Designing an antibody Fv against Escherichia coli YghW

The target is the uncharacterized protein YghW from Escherichia coli O6:H1: MNNHFGKGLMAGLKATHADSAVNVTKFCADYKRGFVLGYSHRMYEKTGDRQLSAWEAGILTRRYGLDKEMVMDFFRENNSCSTLRFFMAGYRLEN

The starting binder is an antibody Fv with these heavy and light variable domains: VH: QVQLVQSGAEVKKPGASVKVSCKASGYDFTEYAIHWVRQAPGQGLEWMGYIFTEYGIVKYNEKFRGKATMTSDTSASTAYMELSSLRSDDTAVYYCARISETIYFFAYWGQGTTVTVSS VL: DIVMTQSPSTLSASVGDRVTITCKASQDIYDDLAWYQQKPGKAPKLLISDATTLQSGVPSRFSGSGSGTEFTLTISSLQPDDFATYFCQQNYDSPRTFGQGTKLEIK

Here is the predicted structure of the unmutated complex.
Amino acid sequence: MNNHFGKGLMAGLKATHADSAVNVTKFCADYKRGFVLGYSHRMYEKTGDRQLSAWEAGILTRRYGLDKEMVMDFFRENNSCSTLRFFMAGYRLEN
Amino acid sequence: QVQLVQSGAEVKKPGASVKVSCKASGYDFTEYAIHWVRQAPGQGLEWMGYIFTEYGIVKYNEKFRGKATMTSDTSASTAYMELSSLRSDDTAVYYCARISETIYFFAYWGQGTTVTVSS
Amino acid sequence: DIVMTQSPSTLSASVGDRVTITCKASQDIYDDLAWYQQKPGKAPKLLISDATTLQSGVPSRFSGSGSGTEFTLTISSLQPDDFATYFCQQNYDSPRTFGQGTKLEIK
Repeated sequence: MNNHFGKGLMAGLKATHADSAVNVTKFCADYKRGFVLGYSHRMYEKTGDRQLSAWEAGILTRRYGLDKEMVMDFFRENNSCSTLRFFMAGYRLEN
Repeated sequence: QVQLVQSGAEVKKPGASVKVSCKASGYDFTEYAIHWVRQAPGQGLEWMGYIFTEYGIVKYNEKFRGKATMTSDTSASTAYMELSSLRSDDTAVYYCARISETIYFFAYWGQGTTVTVSS
Repeated sequence: DIVMTQSPSTLSASVGDRVTITCKASQDIYDDLAWYQQKPGKAPKLLISDATTLQSGVPSRFSGSGSGTEFTLTISSLQPDDFATYFCQQNYDSPRTFGQGTKLEIK
């Protein structure tokens, strides 16, 4: 059973740092999306700072070469507050 | 049980600095951010920022940038907040606080540290 | 910054009274609001999270309501232990901000 998104998510939820773009080239896009979401969620879980969480997700989405449209939906207003503007700020900042 | 224990009261003169400590127990200190909140006499509460040791992140409320410096010592499970160039309007009680495991509001508080700045 | 405005600033009431404290946000904060109780010389105590969720160990006479920009803390039948200052706090946007407080005094 290959749940690459779920494996990435669990790895992100445990990560204390984010890998460079070079170190993740061997992972598929589903794994990388999972990691970005898990990592950013861990930051929110541990700080209560949803601005930081969304901003870091934007940075990593750009860093890992992921399609921002595939990630940004998690930060749109949907029965809760929207953090999309912070996601886009991080995405635009990362080169 | 999560506990936050702060250093004792301080009396300082204008222009001095003070360093308040917040020792954490009952959890892995690096796993959660420690927030700082101040309360001037007879006033409301103001969020000052947090330190998140696990990622080496410090975030300040812009009102306190340059006034407050937040650091930590992981081996002592202790967060610090230093206030520089003290003025009389820095007189306040300073609290450390942490969010709960499932709720993003401050469930755990230190007992507070009174800092008095007088000439 | 999101401004949180509480009313009234001071409230006098008797044991057994029903008390209502209001908190108004300067913009929509959905349900990202908490209520705290603070007694003199003590740290704040979290009573209610996410506008309506009563925290463990908090008496059921406390309740929260509201969403968007207007929120209410209600104490259905005041007890002697309830005379304190009450603060609301939003965490919708950074910086986190508190209301200025409502002091509940014995009449």

Binder residues carry H: for the heavy chain or L: for the light, and target residues have no prefix. Numbering is sequential along each chain. Every structure and outcome here is a computational prediction, and none comes from an assay.

The site centers on the end of a helix, Y39 to T47, a short loop at G48 and D49, and the start of the next helix, R50 to L52. H:E31 forms a salt bridge with K46, H:A33 and H:H35 hydrogen-bond to the backbone of K46 and T47, and H:Y50 and H:K59 hold D49. The light chain meets G48, R50 and Q51. Each trial starts from the best design so far, called the parent, and is compared with it.

Say we engineer H:Y104K into the binder. Gain, loss, or no real change in binding? A slight predicted gain, and this becomes the parent. In CDR-H3, the tyrosine lies against Y44, E45 and G48. Lysine's long side chain keeps those contacts and adds a salt bridge with E45, which may explain the edge.

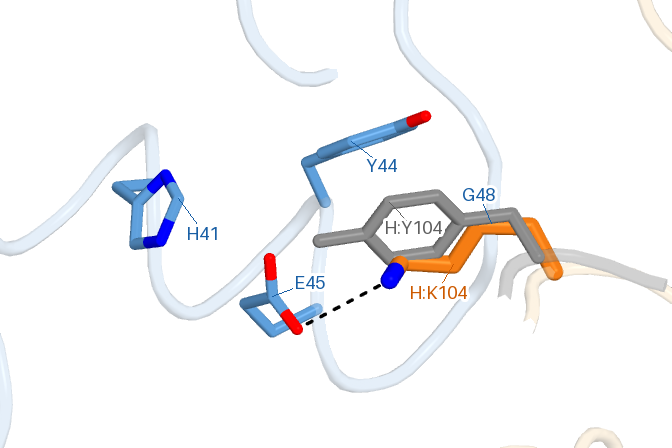
H:Y104K beside Y44, E45 and G48, with the old side chain gray, the new one orange and target residues blue. Each close-up shows one of several predicted models, with close polar atoms joined by dashes; the text follows the consensus of the predictions, so the two can differ.

Is L:N91Y bad news for binding? Yes, the prediction is worse, and the parent stays. This CDR-L3 asparagine hydrogen-bonds to the backbone of G48 and, through its own backbone, to R50. Tyrosine loses those bonds and only grazes G48, suggesting that the ring fits poorly beside the target's loop.

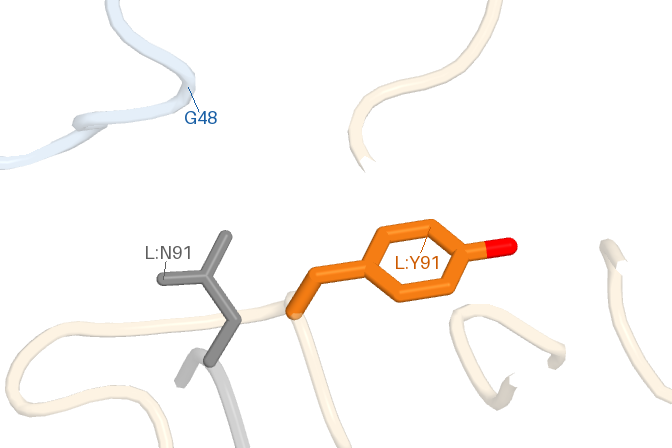
L:N91Y beside the target's G48.

Would H:F52Y leave the binder binding any differently from the parent? No, predicted binding is essentially the same, and the change is not kept. The CDR-H2 phenylalanine rests on K46 and T47. Tyrosine preserves the ring and those contacts, and also reaches M43, with no clear benefit.

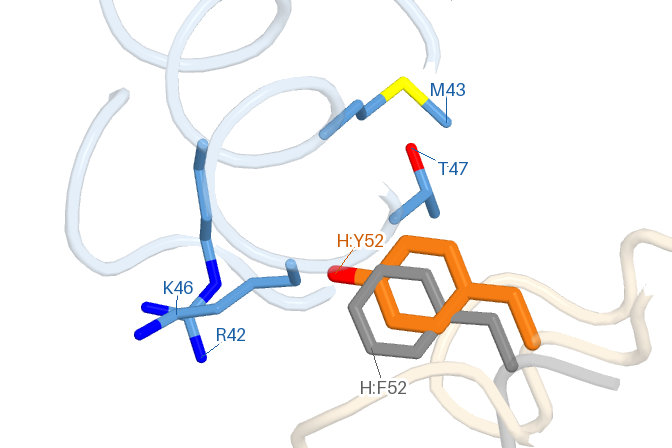
H:F52Y with R42, M43, K46 and T47.

If we swap in L:Y30G, does the binder hold on any differently? Not really, by prediction, so the tyrosine stays. Removing this CDR-L1 side chain gives up a contact with N79, while L:Y92 picks up contacts with S80 and C81. Either the ring contributes little or those additions make up for it.

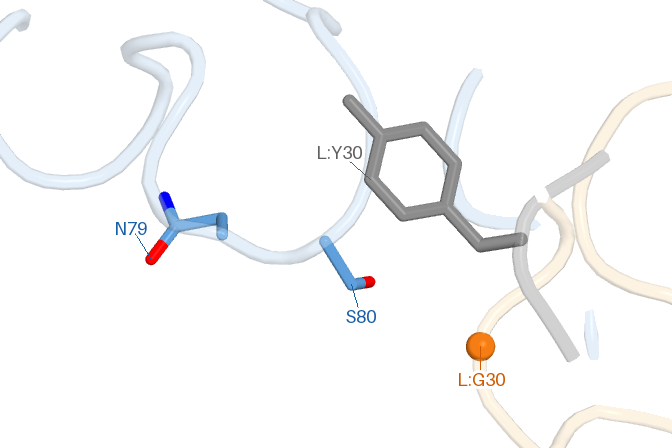
L:Y30G near N79 and S80.

Is L:Y92H worth synthesizing for tighter binding? Probably not, since predicted binding is unchanged. The tyrosine's backbone hydrogen-bonds to R50, whereas histidine only brushes R50 and S80. That bond appears dispensable here.

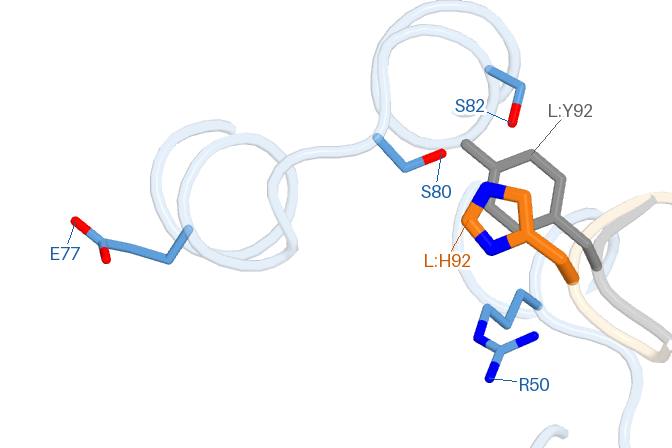
L:Y92H with R50, E77, S80 and S82.

Is H:K104N a stronger or weaker binder than the parent? Weaker, as modelled. Asparagine hydrogen-bonds to Y44 and the G48 backbone but loses E45, salt bridge included. Elsewhere, bonds from H:Y55 to A15 and from L:N91 to G48 disappear as others form. New hydrogen bonds do not necessarily repay what a change gives up.

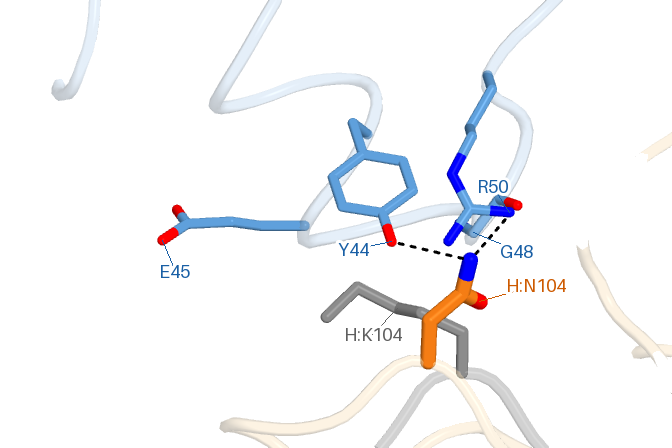
H:K104N with Y44, E45, G48 and R50.

Say we put in L:N91S. Gain, loss, or no real change? A predicted loss. Serine makes no lasting contact with the target, so the bonds to G48 and R50 go again. With both a larger and a smaller residue faring worse, asparagine's particular length and polarity seem to suit this parent.

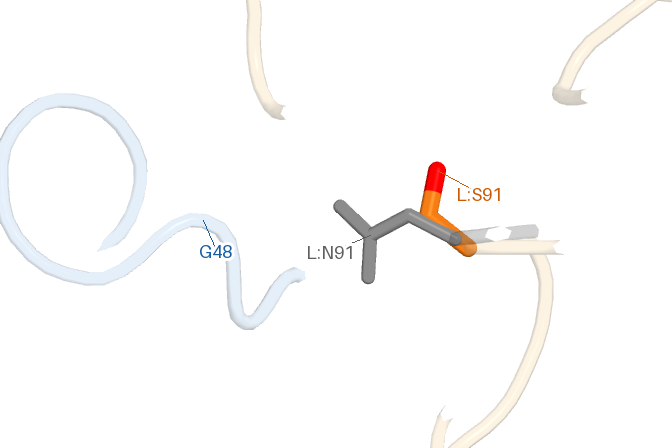
L:N91S beside G48.

Might L:R96F be bad news for binding? No, the prediction is good news, and this becomes the parent. The CDR-L3 arginine only skims T47 and G48, while phenylalanine settles against D49. Nearby, L:S94 gains hydrogen bonds to D49 and Q51, although L:N91 loses its bond to G48. Arginine might look the natural partner for an aspartate, but it makes no salt bridge here. The ring probably helps by seating its loop better.

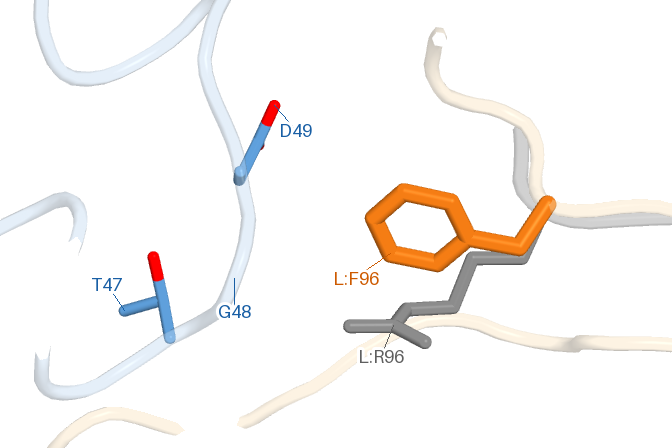
L:R96F with T47, G48 and D49.

Would H:Y55K make the binder bind any differently? Essentially no, as computed, and it is not kept. This CDR-H2 tyrosine lies across T16, Y39 and M43 and hydrogen-bonds to R42 and the A15 backbone. Lysine exchanges all that for a salt bridge with E56, apparently an even trade.

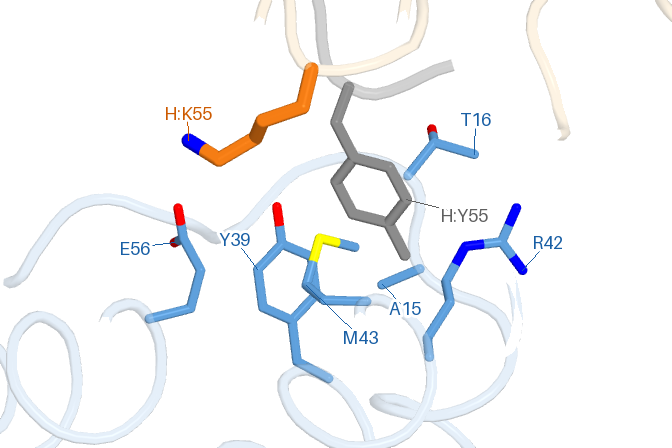
H:Y55K with A15, T16, Y39, R42, M43 and E56.

If we swap in H:F52Y/H:Y55L/L:D32S/L:S94T, does the hold change? Not really; it is predicted to match the parent, which stays. H:Y52 hydrogen-bonds to R42, and H:L55 covers much of the old tyrosine's patch without its hydrogen bonds. L:S32 gives up a salt bridge with R50, while L:T94 keeps the bonds to Q51 and touches D49 without bonding to it. Gains and losses may cancel, but this trial cannot separate them.

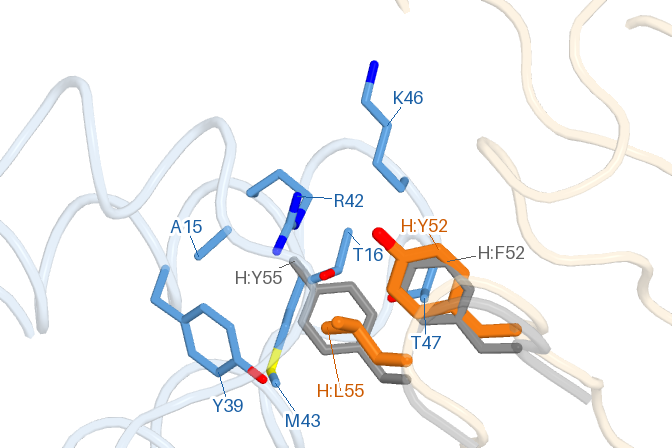
H:F52Y/H:Y55L with T16, Y39, R42, M43, K46 and T47.

Is H:E54H worth making if the goal is tighter binding? Probably not, as modelled binding looks unchanged. The CDR-H2 glutamate touches T16 and forms a salt bridge with R42, and histidine retains only a glancing contact with T16. This charge pair seems to add little, as is common when water competes for both partners.

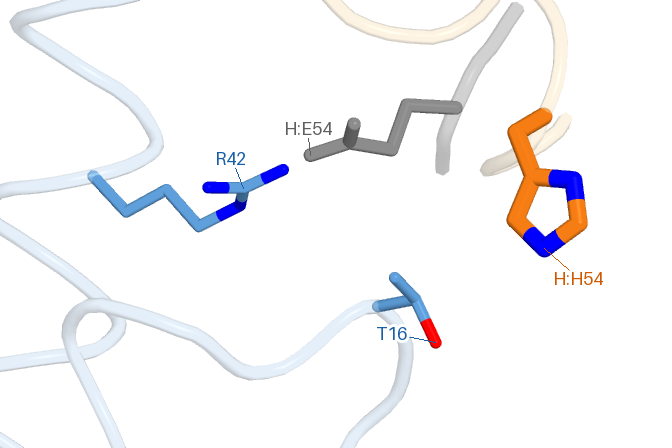
H:E54H beside T16 and R42.

Is L:Y30L stronger or weaker than the parent? Neither; the two are predicted to be on par. In this parent the tyrosine has no persistent contact with the target, and leucine makes none either, in keeping with the earlier tolerance of glycine.

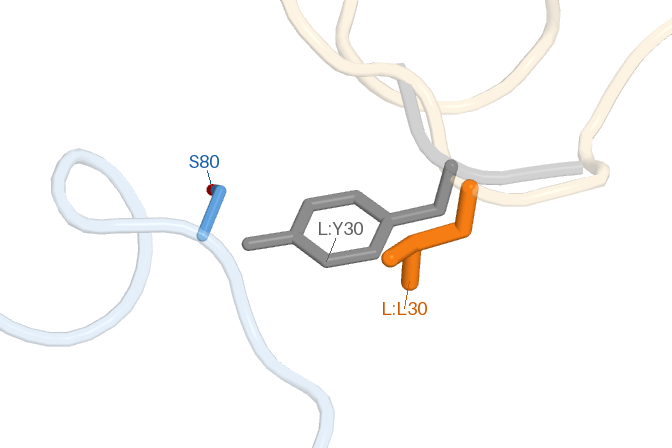
L:Y30L near S80.

Say we engineer in H:F52V/L:D93S/L:S94N/L:F96R. Gain, loss, or no real change? A predicted loss. Valine scarcely reaches M43, K46 and T47, and H:Y32 loses its hold on K46. L:S93 and L:N94 retain some hydrogen bonding to Q51 and D49, while L:R96 leaves D49 for the backbone of T47 and G48. Undoing the helpful L:R96F and removing the ring of H:F52 are both plausible causes, though neither is isolated here.

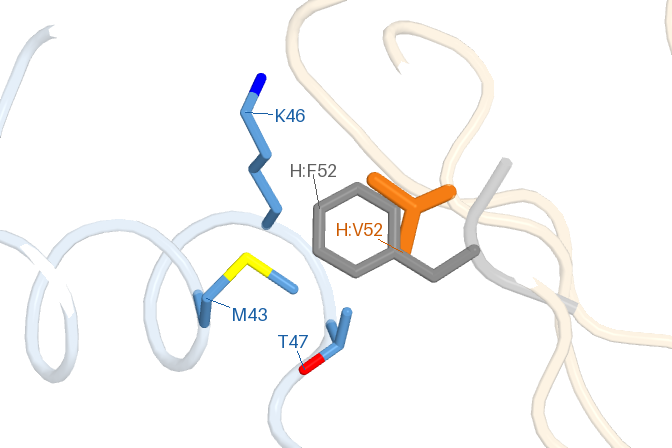
H:F52V with M43, K46 and T47.

Is H:Y55S/H:G56N/H:K104P/L:S94T bad news for binding? No, the prediction is neither good nor bad, and the parent stays. H:S55 keeps only faint contact with Y39 and M43, and H:N56, like the glycine, stays off the target. H:P104 touches Y44 but loses the E45 salt bridge, and L:T94 preserves the bonds to D49 and Q51. The contacts do not explain why so much can go at no cost, and they caution against treating the E45 bridge as essential.

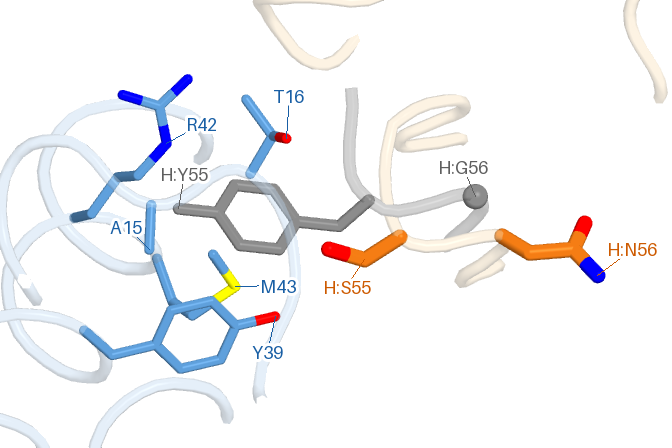
H:Y55S/H:G56N with A15, T16, Y39, R42 and M43.

Would L:D93W leave binding any different from the parent's? No, it is computed to be much the same, so aspartate stays. The aspartate touches and hydrogen-bonds to Q51. Tryptophan drops the bond and spreads over R50, Q51, S82, T83 and F86, so covering more of this surface is evidently not enough.

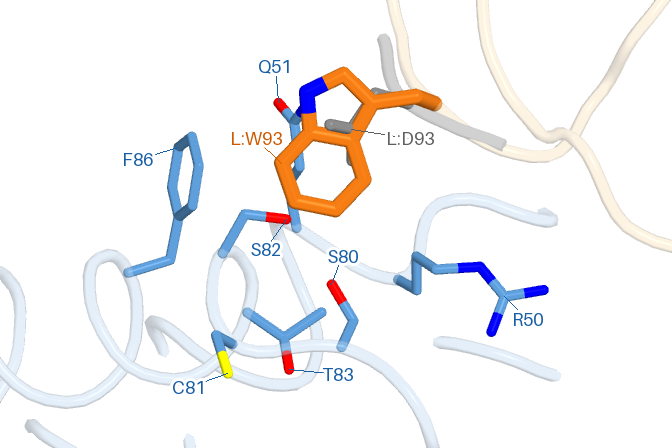
L:D93W with R50, Q51, S82, T83 and F86.

If we swap in H:F52H, does the binder hold on any differently? Yes, its predicted hold weakens. Histidine still meets K46 and T47 but loses M43, and K46 loses its salt bridge with H:E31 and its hydrogen bond with H:Y32. Since tyrosine is tolerated, the smaller, more polar ring may be less able to support the arrangement around K46.

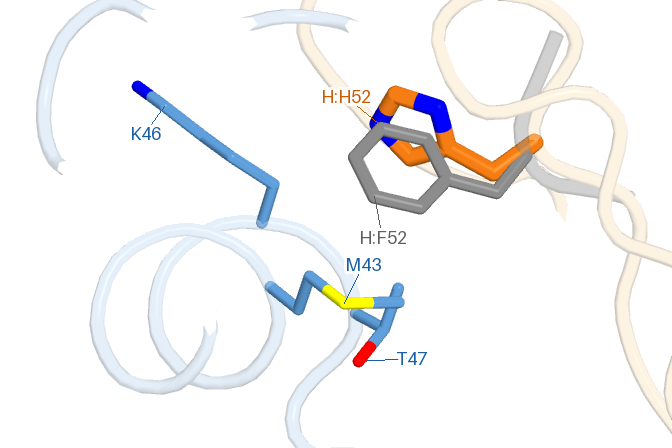
H:F52H with M43, K46 and T47.

Is L:F96Q worth synthesizing for tighter binding? No, it is expected to bind worse. Glutamine does not keep the ring's contact with D49, and L:S94 loses its bond to D49 and its backbone bond to Q51. The bond from L:N91 to G48 returns without rescuing the design. This supports the idea that phenylalanine helps position its neighbors.

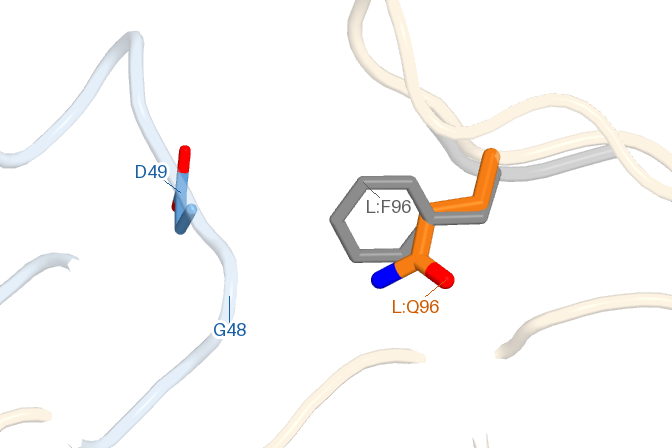
L:F96Q beside G48 and D49.

Is H:Y55L a stronger or weaker binder than the parent? Neither, as modelled, and it is not kept. Leucine leans on M43 and E56, giving up the tyrosine's contacts with A15, T16, Y39 and R42. Once more, this well-connected tyrosine proves replaceable.

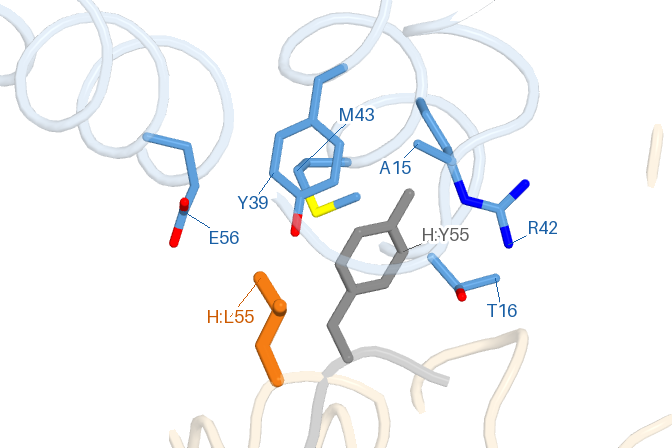
H:Y55L with A15, T16, Y39, R42, M43 and E56.

Say we engineer in H:F52Y/H:Y55K/H:V58I/L:Y92L. Gain, loss, or no real change? A slight predicted gain, and the changes are kept. H:Y52 retains M43, K46 and T47. H:K55 now lies along T16, Y39 and M43 and bonds to the A15 backbone, although its positive charge sits close to that of R42. H:I58, like the valine, makes no lasting target contact, and L:L92 loses hydrogen bonds to R50 and S80. These contacts do not explain the gain, and no single change can take the credit.

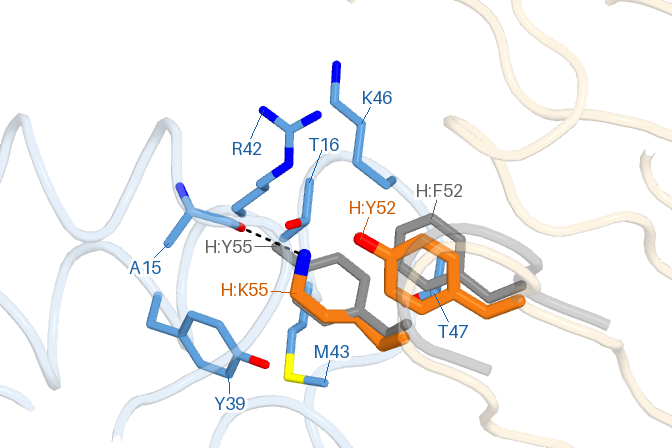
H:F52Y/H:Y55K with A15, T16, Y39, R42, M43, K46 and T47.

That variant is the best overall, and it is predicted to bind far better than the start. It carries H:F52Y/H:Y55K/H:V58I/H:Y104K/L:Y92L/L:R96F: VH: QVQLVQSGAEVKKPGASVKVSCKASGYDFTEYAIHWVRQAPGQGLEWMGYIYTEKGIIKYNEKFRGKATMTSDTSASTAYMELSSLRSDDTAVYYCARISETIKFFAYWGQGTTVTVSS VL: DIVMTQSPSTLSASVGDRVTITCKASQDIYDDLAWYQQKPGKAPKLLISDATTLQSGVPSRFSGSGSGTEFTLTISSLQPDDFATYFCQQNLDSPFTFGQGTKLEIK

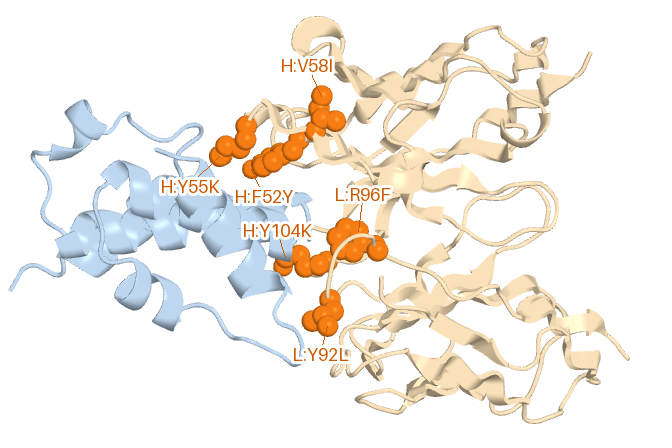
The whole final complex, with the target pale blue, the binder pale orange and the side chains that differ from the start as orange spheres.

The predictions favor a binder that closes around the target from K46 to Q51. H:E31, H:Y32, H:A33, H:H35 and H:I99 hold K46 and T47, while H:Y50 and H:K59 hold D49, though no trial tests these positions. The clearest gain comes from phenylalanine at L:96, against D49, with a small hydroxyl side chain at L:94 bonding to D49 and Q51. H:52 favors phenylalanine or tyrosine over M43, K46 and T47. Lysine has a slight edge at H:104, although its E45 salt bridge is absent from the final model.

The predictions argue against arginine or glutamine at L:96, histidine and possibly valine at H:52, and asparagine at H:104. Asparagine beats tyrosine and serine at L:91, though that comparison predates L:R96F and its bonds do not persist in the final model. H:54, H:55, L:30, L:92 and L:93 tolerate the replacements tried, but none improves predicted binding alone. Fit around the target's central loop appears to count for more than extra contact at the edges.